An aspartate sits on an exposed helix of the ABM domain-containing protein from Acidocella, with glutamates nearby and a patch of leucines and phenylalanines alongside. This mixed surface is the target of a 91-residue helical minibinder.

Target sequence: MLSTLIILRAKPGRENAIREALLDLAELTGLQEPGTLQLSLVQDPHDAGLFALTARCRDEAALSAYHNSDPMNRFLFFARDLLDGPMIRVAGPELFALG

Starting binder: SEIKRQAREIKRKLKEFKRLIKEKKEEAGEDKKEQKKVEELEFLLGMFEFYYFLLAIFMRSPKAGTPRAQRMMRKLIRKIIKIAAAIRKLL

Here is the predicted structure of the unmutated complex.
């Protein structure tokens, strides 16, 4: 099992567009990526521009398919000028998981 | 199908909006007020294009016929129509 996390911050005034795009990306990923076993999206309740998207993937092939999927690439292209600073990205083998 | 017909219309609108917004950007020159309007139009065009591509991906999916995919595609179409209205209002 591998997990991946991206943290991103929307520019002021672009929070709702990024939130809706991430929700729609997540829905499509759930339909298209059978090796992505869990997918979660968080918007920070005290910082409306701050988002975290997490995924749990079966194996390295599934992680690669998730990272390189058409919906993900389209989101990243759309969002490229809408983010406030660089994305933070962590991915790798799970060292611990409960559940 | 109705979704296929709407997707073709949306594709034509995407091409039309790209042309119109490019023209408006050229006309704006160094006018800061017009440059801000063009920035908002480019953002709306980016959203329109993103949702069109998601719609196209759903339409090509082996699961396109499922009720869940059909509901998602109709939702995407409603979003695209709303964005188109916002673009037209700002043009």
């Amino acid at each position: 099992m591998l997990s991946t996390l991206i943290i991103l911050r929307a520019k002021p005034g672009r929070e709702n567009a990024i939130r809706e795009a991430l929700l729609d990306l997540a829905e499509l990923t759930g339909l298209q990526e059978p090796g992505t076993l869990q997918l979660s999206l968080v918007q920070d309740p005290h910082d409306a521009g701050l988002f975290a998207l997490t995924a749990r993937c079966r194996d390295e092939a599934a992680l690669s398919a998730y990272h390189n999927s058409d919906p993900m690439n389209r989101f990243l292209f759309f969002a490229r000028d809408l983010l406030d600073g660089p994305m933070i990205r962590v991915a790798g083998p799970e060292l611990f998981a409960l559940g | 199908s109705e979704i296929k017909r709407q997707a073709r219309e949306i594709k034509r609108k995407l091409k039309e909006f790209k042309r119109l917004i490019k023209e408006k950007k050229e006309e704006a020159g160094e006018d800061k007020k017009e440059q801000k309007k063009v920035e908002e139009l480019e953002f709306l065009l980016g959203m329109f294009e993103f949702y069109y591509f998601l719609l196209a991906i759903f339409m090509r999916s082996p699961k396109a016929g499922t009720p869940r995919a059909q509901r998602m595609m109709r939702k995407l179409i409603r979003k695209i129509i709303k964005i188109a209205a916002a673009i037209r209002k700002l043009l």

The binder's second helix lies across the patch, while its third faces that aspartate, D24, and the target's E20 and E27. All structures and binding changes here are computed predictions, not observations. Each round makes its swaps in the best design so far and is judged against it.

## Round 1: positions 51 and 63

Binder Y51 hydrogen-bonds to target D24 and the A21 backbone, and binder K63 to the target's L31 backbone. Would Y51→R + K63→R disrupt binding?

Yes, predicted binding suffers badly. R63 keeps its backbone bond and R51 pairs with target D24, but the A21 bond disappears, as does binder K75's salt bridge to D24. A new charge probably cannot replace the tyrosine's fit.

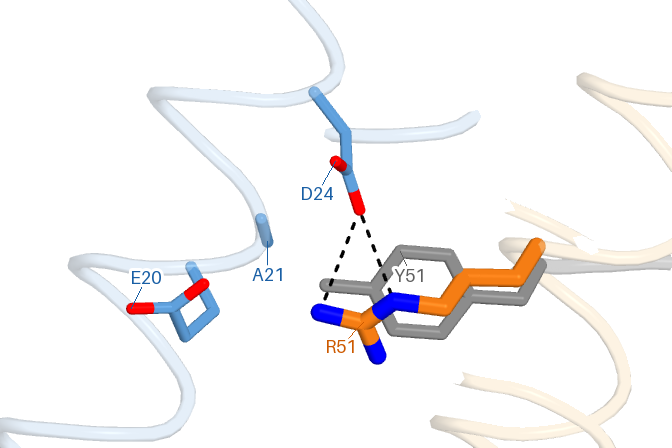
Y51→R near target E20, A21 and D24, with the old side chain gray, the new one orange and target residues blue. Each close-up shows one of several predicted models, with close polar atoms joined by dashes; the text goes by what most predictions agree on, which may be fewer bonds.

## Round 2: positions 47 and 54

Binder M47 rests on target F78, and binder L54 on target P71. How is binding affected by M47→F + L54→F?

Negatively, the model predicts. Both rings reach further, F47 to target A17 and F54 to D24, L25 and L28. Yet binder Y51 loses its backbone bond, so the added bulk may displace its neighbours.

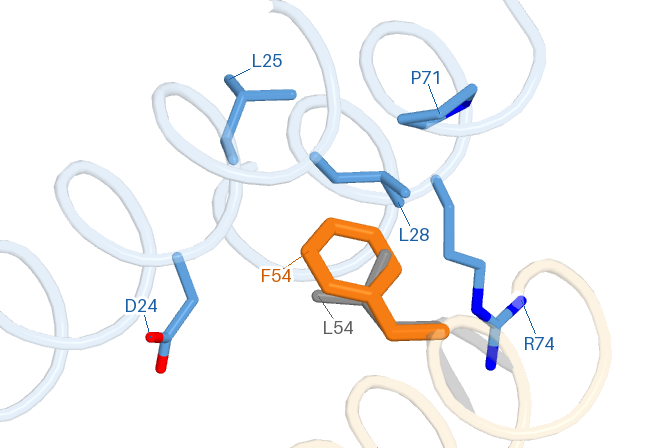
L54→F among target D24, L25, L28, P71 and R74.

## Round 3: positions 46 and 51

Binder G46 only grazes target F78, while binder Y51 lies against target A21 and D24. Is complex formation favoured or disfavoured by G46→V + Y51→H?

Strongly disfavoured, by prediction. V46 meets target F78, and H51 still hydrogen-bonds to D24 but loses the packing and the backbone bond. The smaller ring may be too short, though the valine could share the blame.

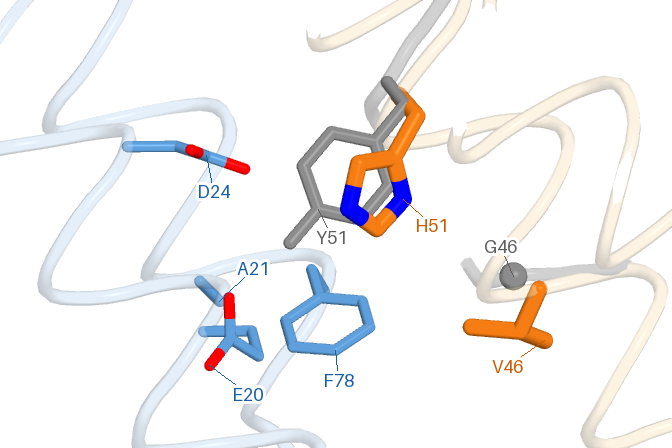
G46→V + Y51→H beside target E20, A21, D24 and F78.

## Round 4: positions 43 and 53

Binder F43 covers target R14, A17 and L82, and binder F53 leans on target R74. Where does F43→L + F53→L stand relative to the best design so far?

Far behind in predicted binding. L53 still touches target R74, but L43 no longer reaches A17, suggesting that leucine underfills this spot.

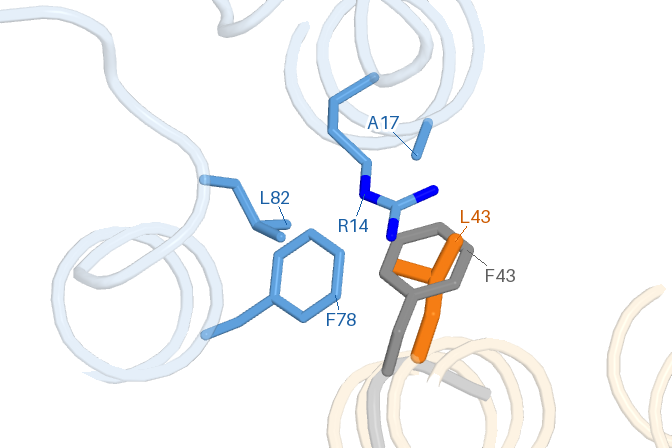
F43→L with target R14, A17, F78 and L82.

## Round 5: positions 40 and 46

Binder E40 forms a salt bridge with target R14, and binder G46 is close to target F78. How does E40→D + G46→M compare in affinity?

It is predicted to fall well short. M46 settles against target F78, but D40 finds no lasting partner. Aspartate keeps the charge and apparently lacks the reach.

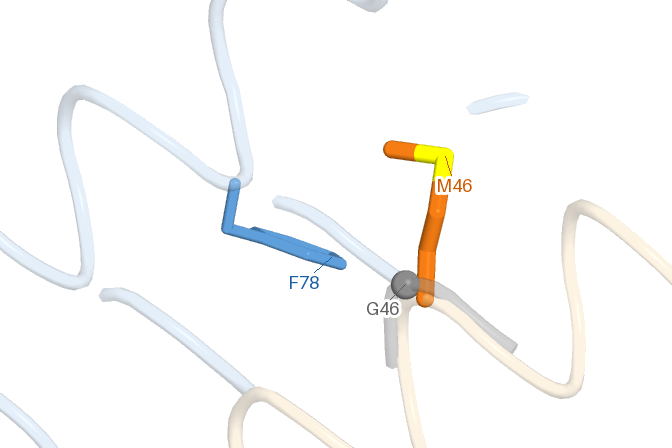
G46→M next to target F78.

## Round 6: positions 43 and 76

Binder F43 spans target R14, A17 and L82, whereas binder L76 just brushes target D24. Would F43→L + L76→M weaken binding?

Yes, the model expects weaker binding. L43 again misses target A17, and M76 makes no stable contact. A second loss with L43 casts suspicion on it, although it is never tested alone.

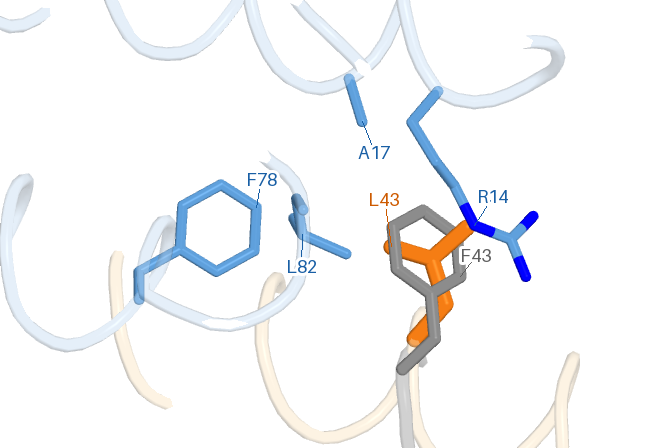
F43→L facing target R14, A17, F78 and L82.

## Round 7: positions 57 and 72

Binder I57 touches target L28, D70 and P71, and binder M72 lies over target D24 and E27. What does I57→N + M72→F do to binding?

Predicted binding improves, and both swaps are carried forward. N57 makes only glancing contact, while F72 extends its position's reach to target L28 and L31. An aromatic ring covering these leucines is a plausible source of the gain, though the swaps are not separated.

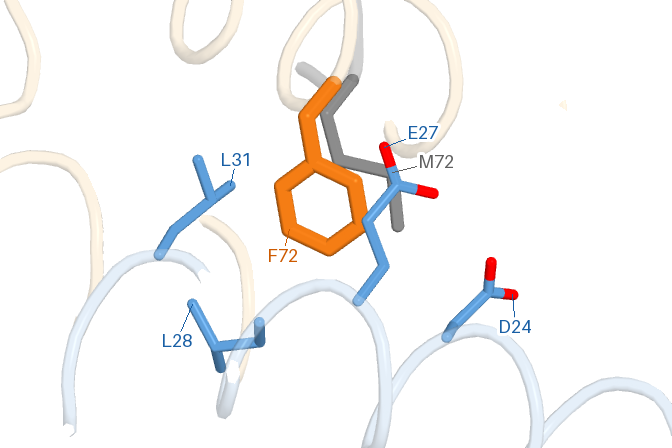
M72→F against target D24, E27, L28 and L31.

## Round 8: positions 51 and 57

Binder Y51 now bonds to target D24 and the E20 and A21 backbone, while binder N57 skims target Q32, D70 and P71. Is the complex favoured or disfavoured by Y51→N + N57→I?

Heavily disfavoured in the model. I57 regains contact with target D70 and P71, but N51 hardly reaches D24. Since the starting design accommodates I57, the missing tyrosine is the likelier cause.

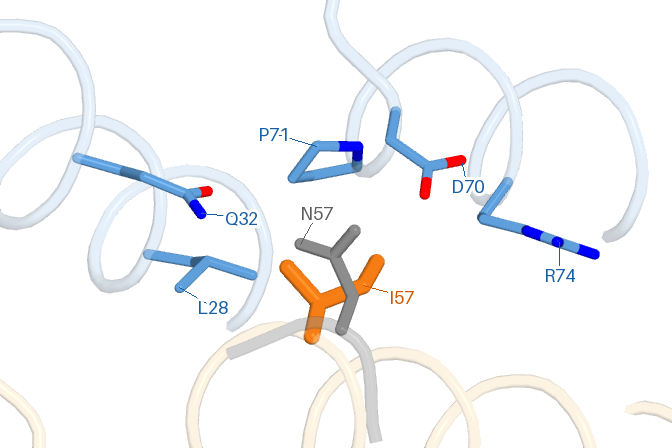
N57→I near target L28, Q32, D70, P71 and R74.

## Round 9: positions 15 and 53

Binder K15, in the first helix, has no regular target partner, and binder F53 lies against target D70 and R74. Where does K15→G + F53→E stand?

Ahead in predicted binding, so both swaps stay. E53 forms a salt bridge with target R74, binder N57 settles against D70, and binder K63 bonds to the Q32 backbone. The charge pairing may help, but G15, still out of contact, could contribute indirectly.

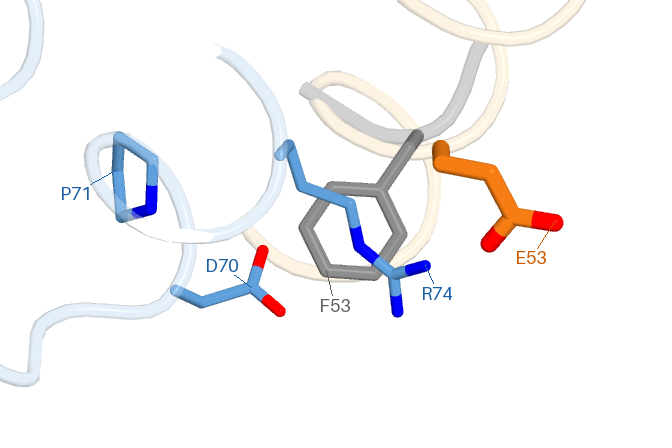
F53→E beside target D70, P71 and R74.

## Round 10: positions 40 and 79

Binder E40 pairs with target R14, and binder K79 with target E20 and D24. How does E40→L + K79→R compare in affinity?

Its computed affinity is much lower. R79 preserves the lysine's salt bridges, while L40 leaves target R14 unpaired. As in round 5, losing that bridge looks costly.

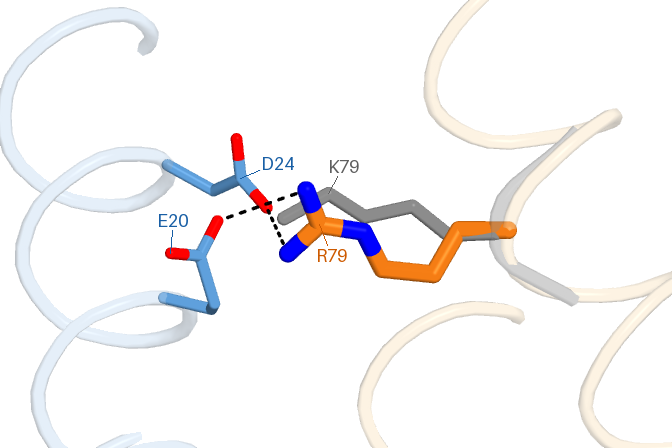
K79→R with target E20 and D24.

## Round 11: positions 43 and 57

Binder F43 sits on target R14, A17 and L82, and binder N57 hydrogen-bonds to target D70. Would F43→Y + N57→H disrupt binding?

Yes, binding is predicted to weaken. Y43 keeps the same partners. H57 trades target D70 for Q32 and P71, and binder K63 loses its bond to Q32, so this rearrangement may be responsible.

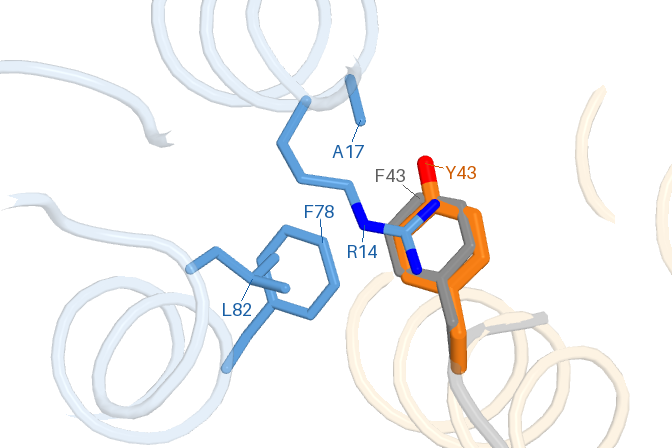
F43→Y among target R14, A17, F78 and L82.

## Round 12: positions 43 and 54

Binder F43 contacts target R14, A17 and L82, and binder L54 nestles among target L28, P71 and R74. How is binding affected by F43→W + L54→I?

For the worse, according to the model. I54 retains its neighbours and W43 adds target F78, but binder E40's bridge to R14 breaks. The larger ring may disturb that pairing.

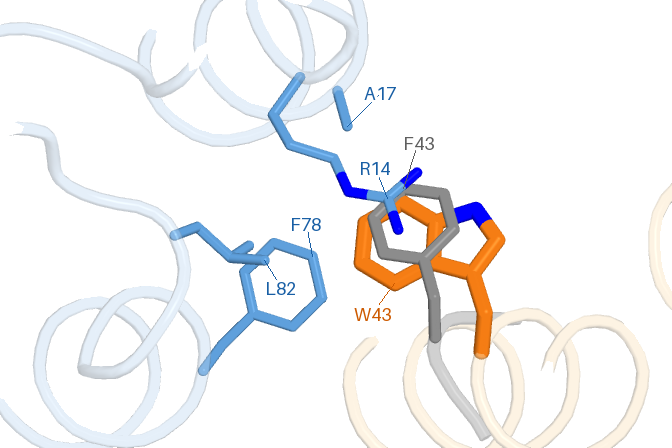
F43→W near target R14, A17, F78 and L82.

## Round 13: positions 58 and 69

Binder F58 lies against target L28, L31 and Q32, and binder A69 lightly touches target L31. Is complex formation favoured or disfavoured by F58→A + A69→G?

Neither: the prediction hardly moves, and the swaps are not kept. A58 only brushes target L28, and G69 stays marginal. Perhaps binder F72 covers the target's leucines well enough to make F58 dispensable.

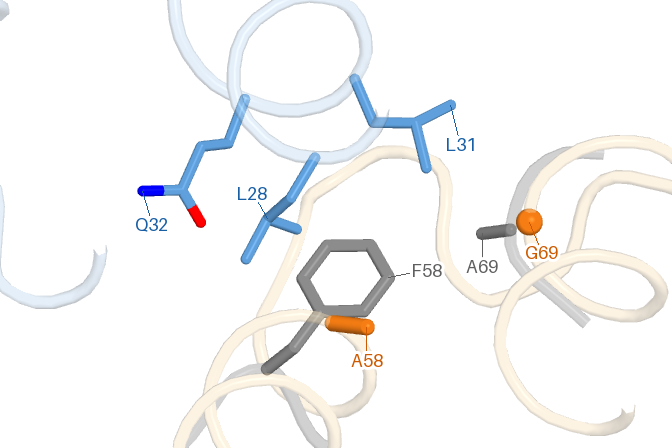
F58→A + A69→G by target L28, L31 and Q32.

## Round 14: positions 50 and 72

Binder F50 sits among target A21, R74, F75 and F78, and binder F72 covers target D24, E27, L28 and L31. Where does F50→H + F72→Q stand?

Far behind in predicted binding. The model cannot place the binder reliably, so no new contacts can be read. Polar side chains probably suit these largely greasy spots poorly, but either swap could dominate.

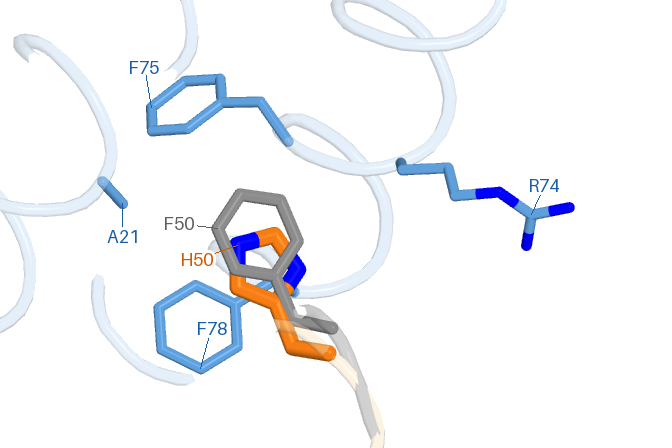
F50→H with target A21, R74, F75 and F78.

## Round 15: positions 51 and 63

Binder Y51 bonds to target A21 and D24, and binder K63 to the target's Q32 backbone. How does Y51→N + K63→N compare in affinity?

It falls far short in the prediction. N63 bonds to the target's L31 backbone instead, N51 scarcely meets D24, and binder K75 loses its bridges to D24 and E27. The tyrosine may also help hold nearby charge pairs in place.

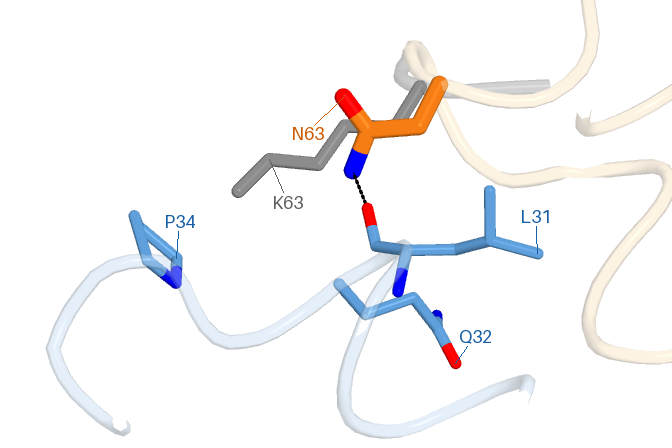
K63→N near target L31, Q32 and P34.

## Round 16: positions 46 and 53

Binder G46 grazes target F78, and binder E53 pairs with target R74. Would G46→N + E53→R disrupt binding?

No, predicted binding looks undisturbed, and the best design so far stands. N46 skims target F78 and R80, while R53 lies against R74 despite their like charges. The E53 salt bridge therefore seems inessential, and may not explain round 9.

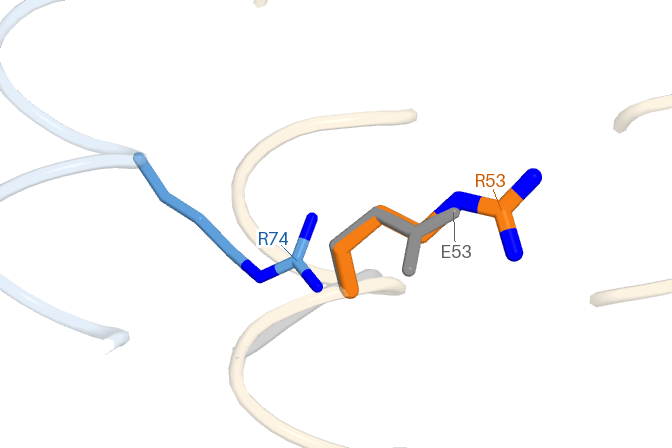
E53→R next to target R74.

## What the target wants

The best design overall carries K15→G + F53→E + I57→N + M72→F. It is predicted to bind far better than the start, with a confidently modelled interface.

Final binder: SEIKRQAREIKRKLGEFKRLIKEKKEEAGEDKKEQKKVEELEFLLGMFEFYYELLANFMRSPKAGTPRAQRFMRKLIRKIIKIAAAIRKLL

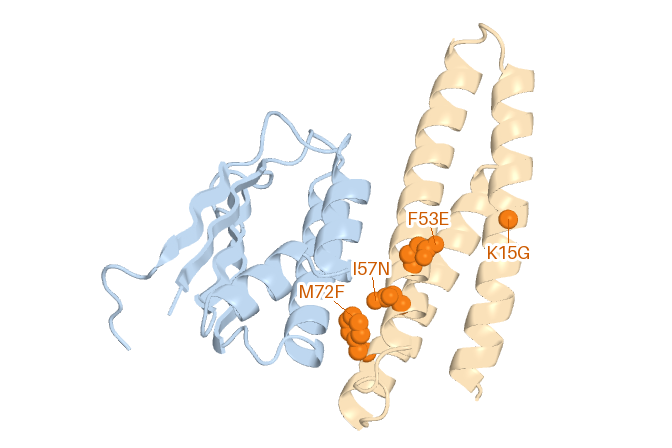
The final complex, with the target pale blue, the binder pale orange and side chains changed from the start as orange spheres.

With every swap tested in a pair, single-position preferences remain inferences. The predictions favour a hydrophobic core on the binder: F43 over target A17 and L82, M47 on F78, F50 beside F75 and F78, L54 near P71, and F72 across L28 and L31. They consistently favour binder Y51, whose ring and hydroxyl offer both packing and hydrogen bonding around target A21 and D24.

Around that core, they favour binder E40, long and acidic enough to reach target R14, and a small polar N57 by target D70. Binder K75 and K79 complement the target's acidic E20, D24 and E27. Binder positions 53 and 58 appear more forgiving.

The predictions argue against replacing binder Y51 or E40, resizing F43, enlarging M47 and L54 together, or making F50 and F72 both polar. Added contacts at binder position 46 bring no predicted gain in any pairing tried.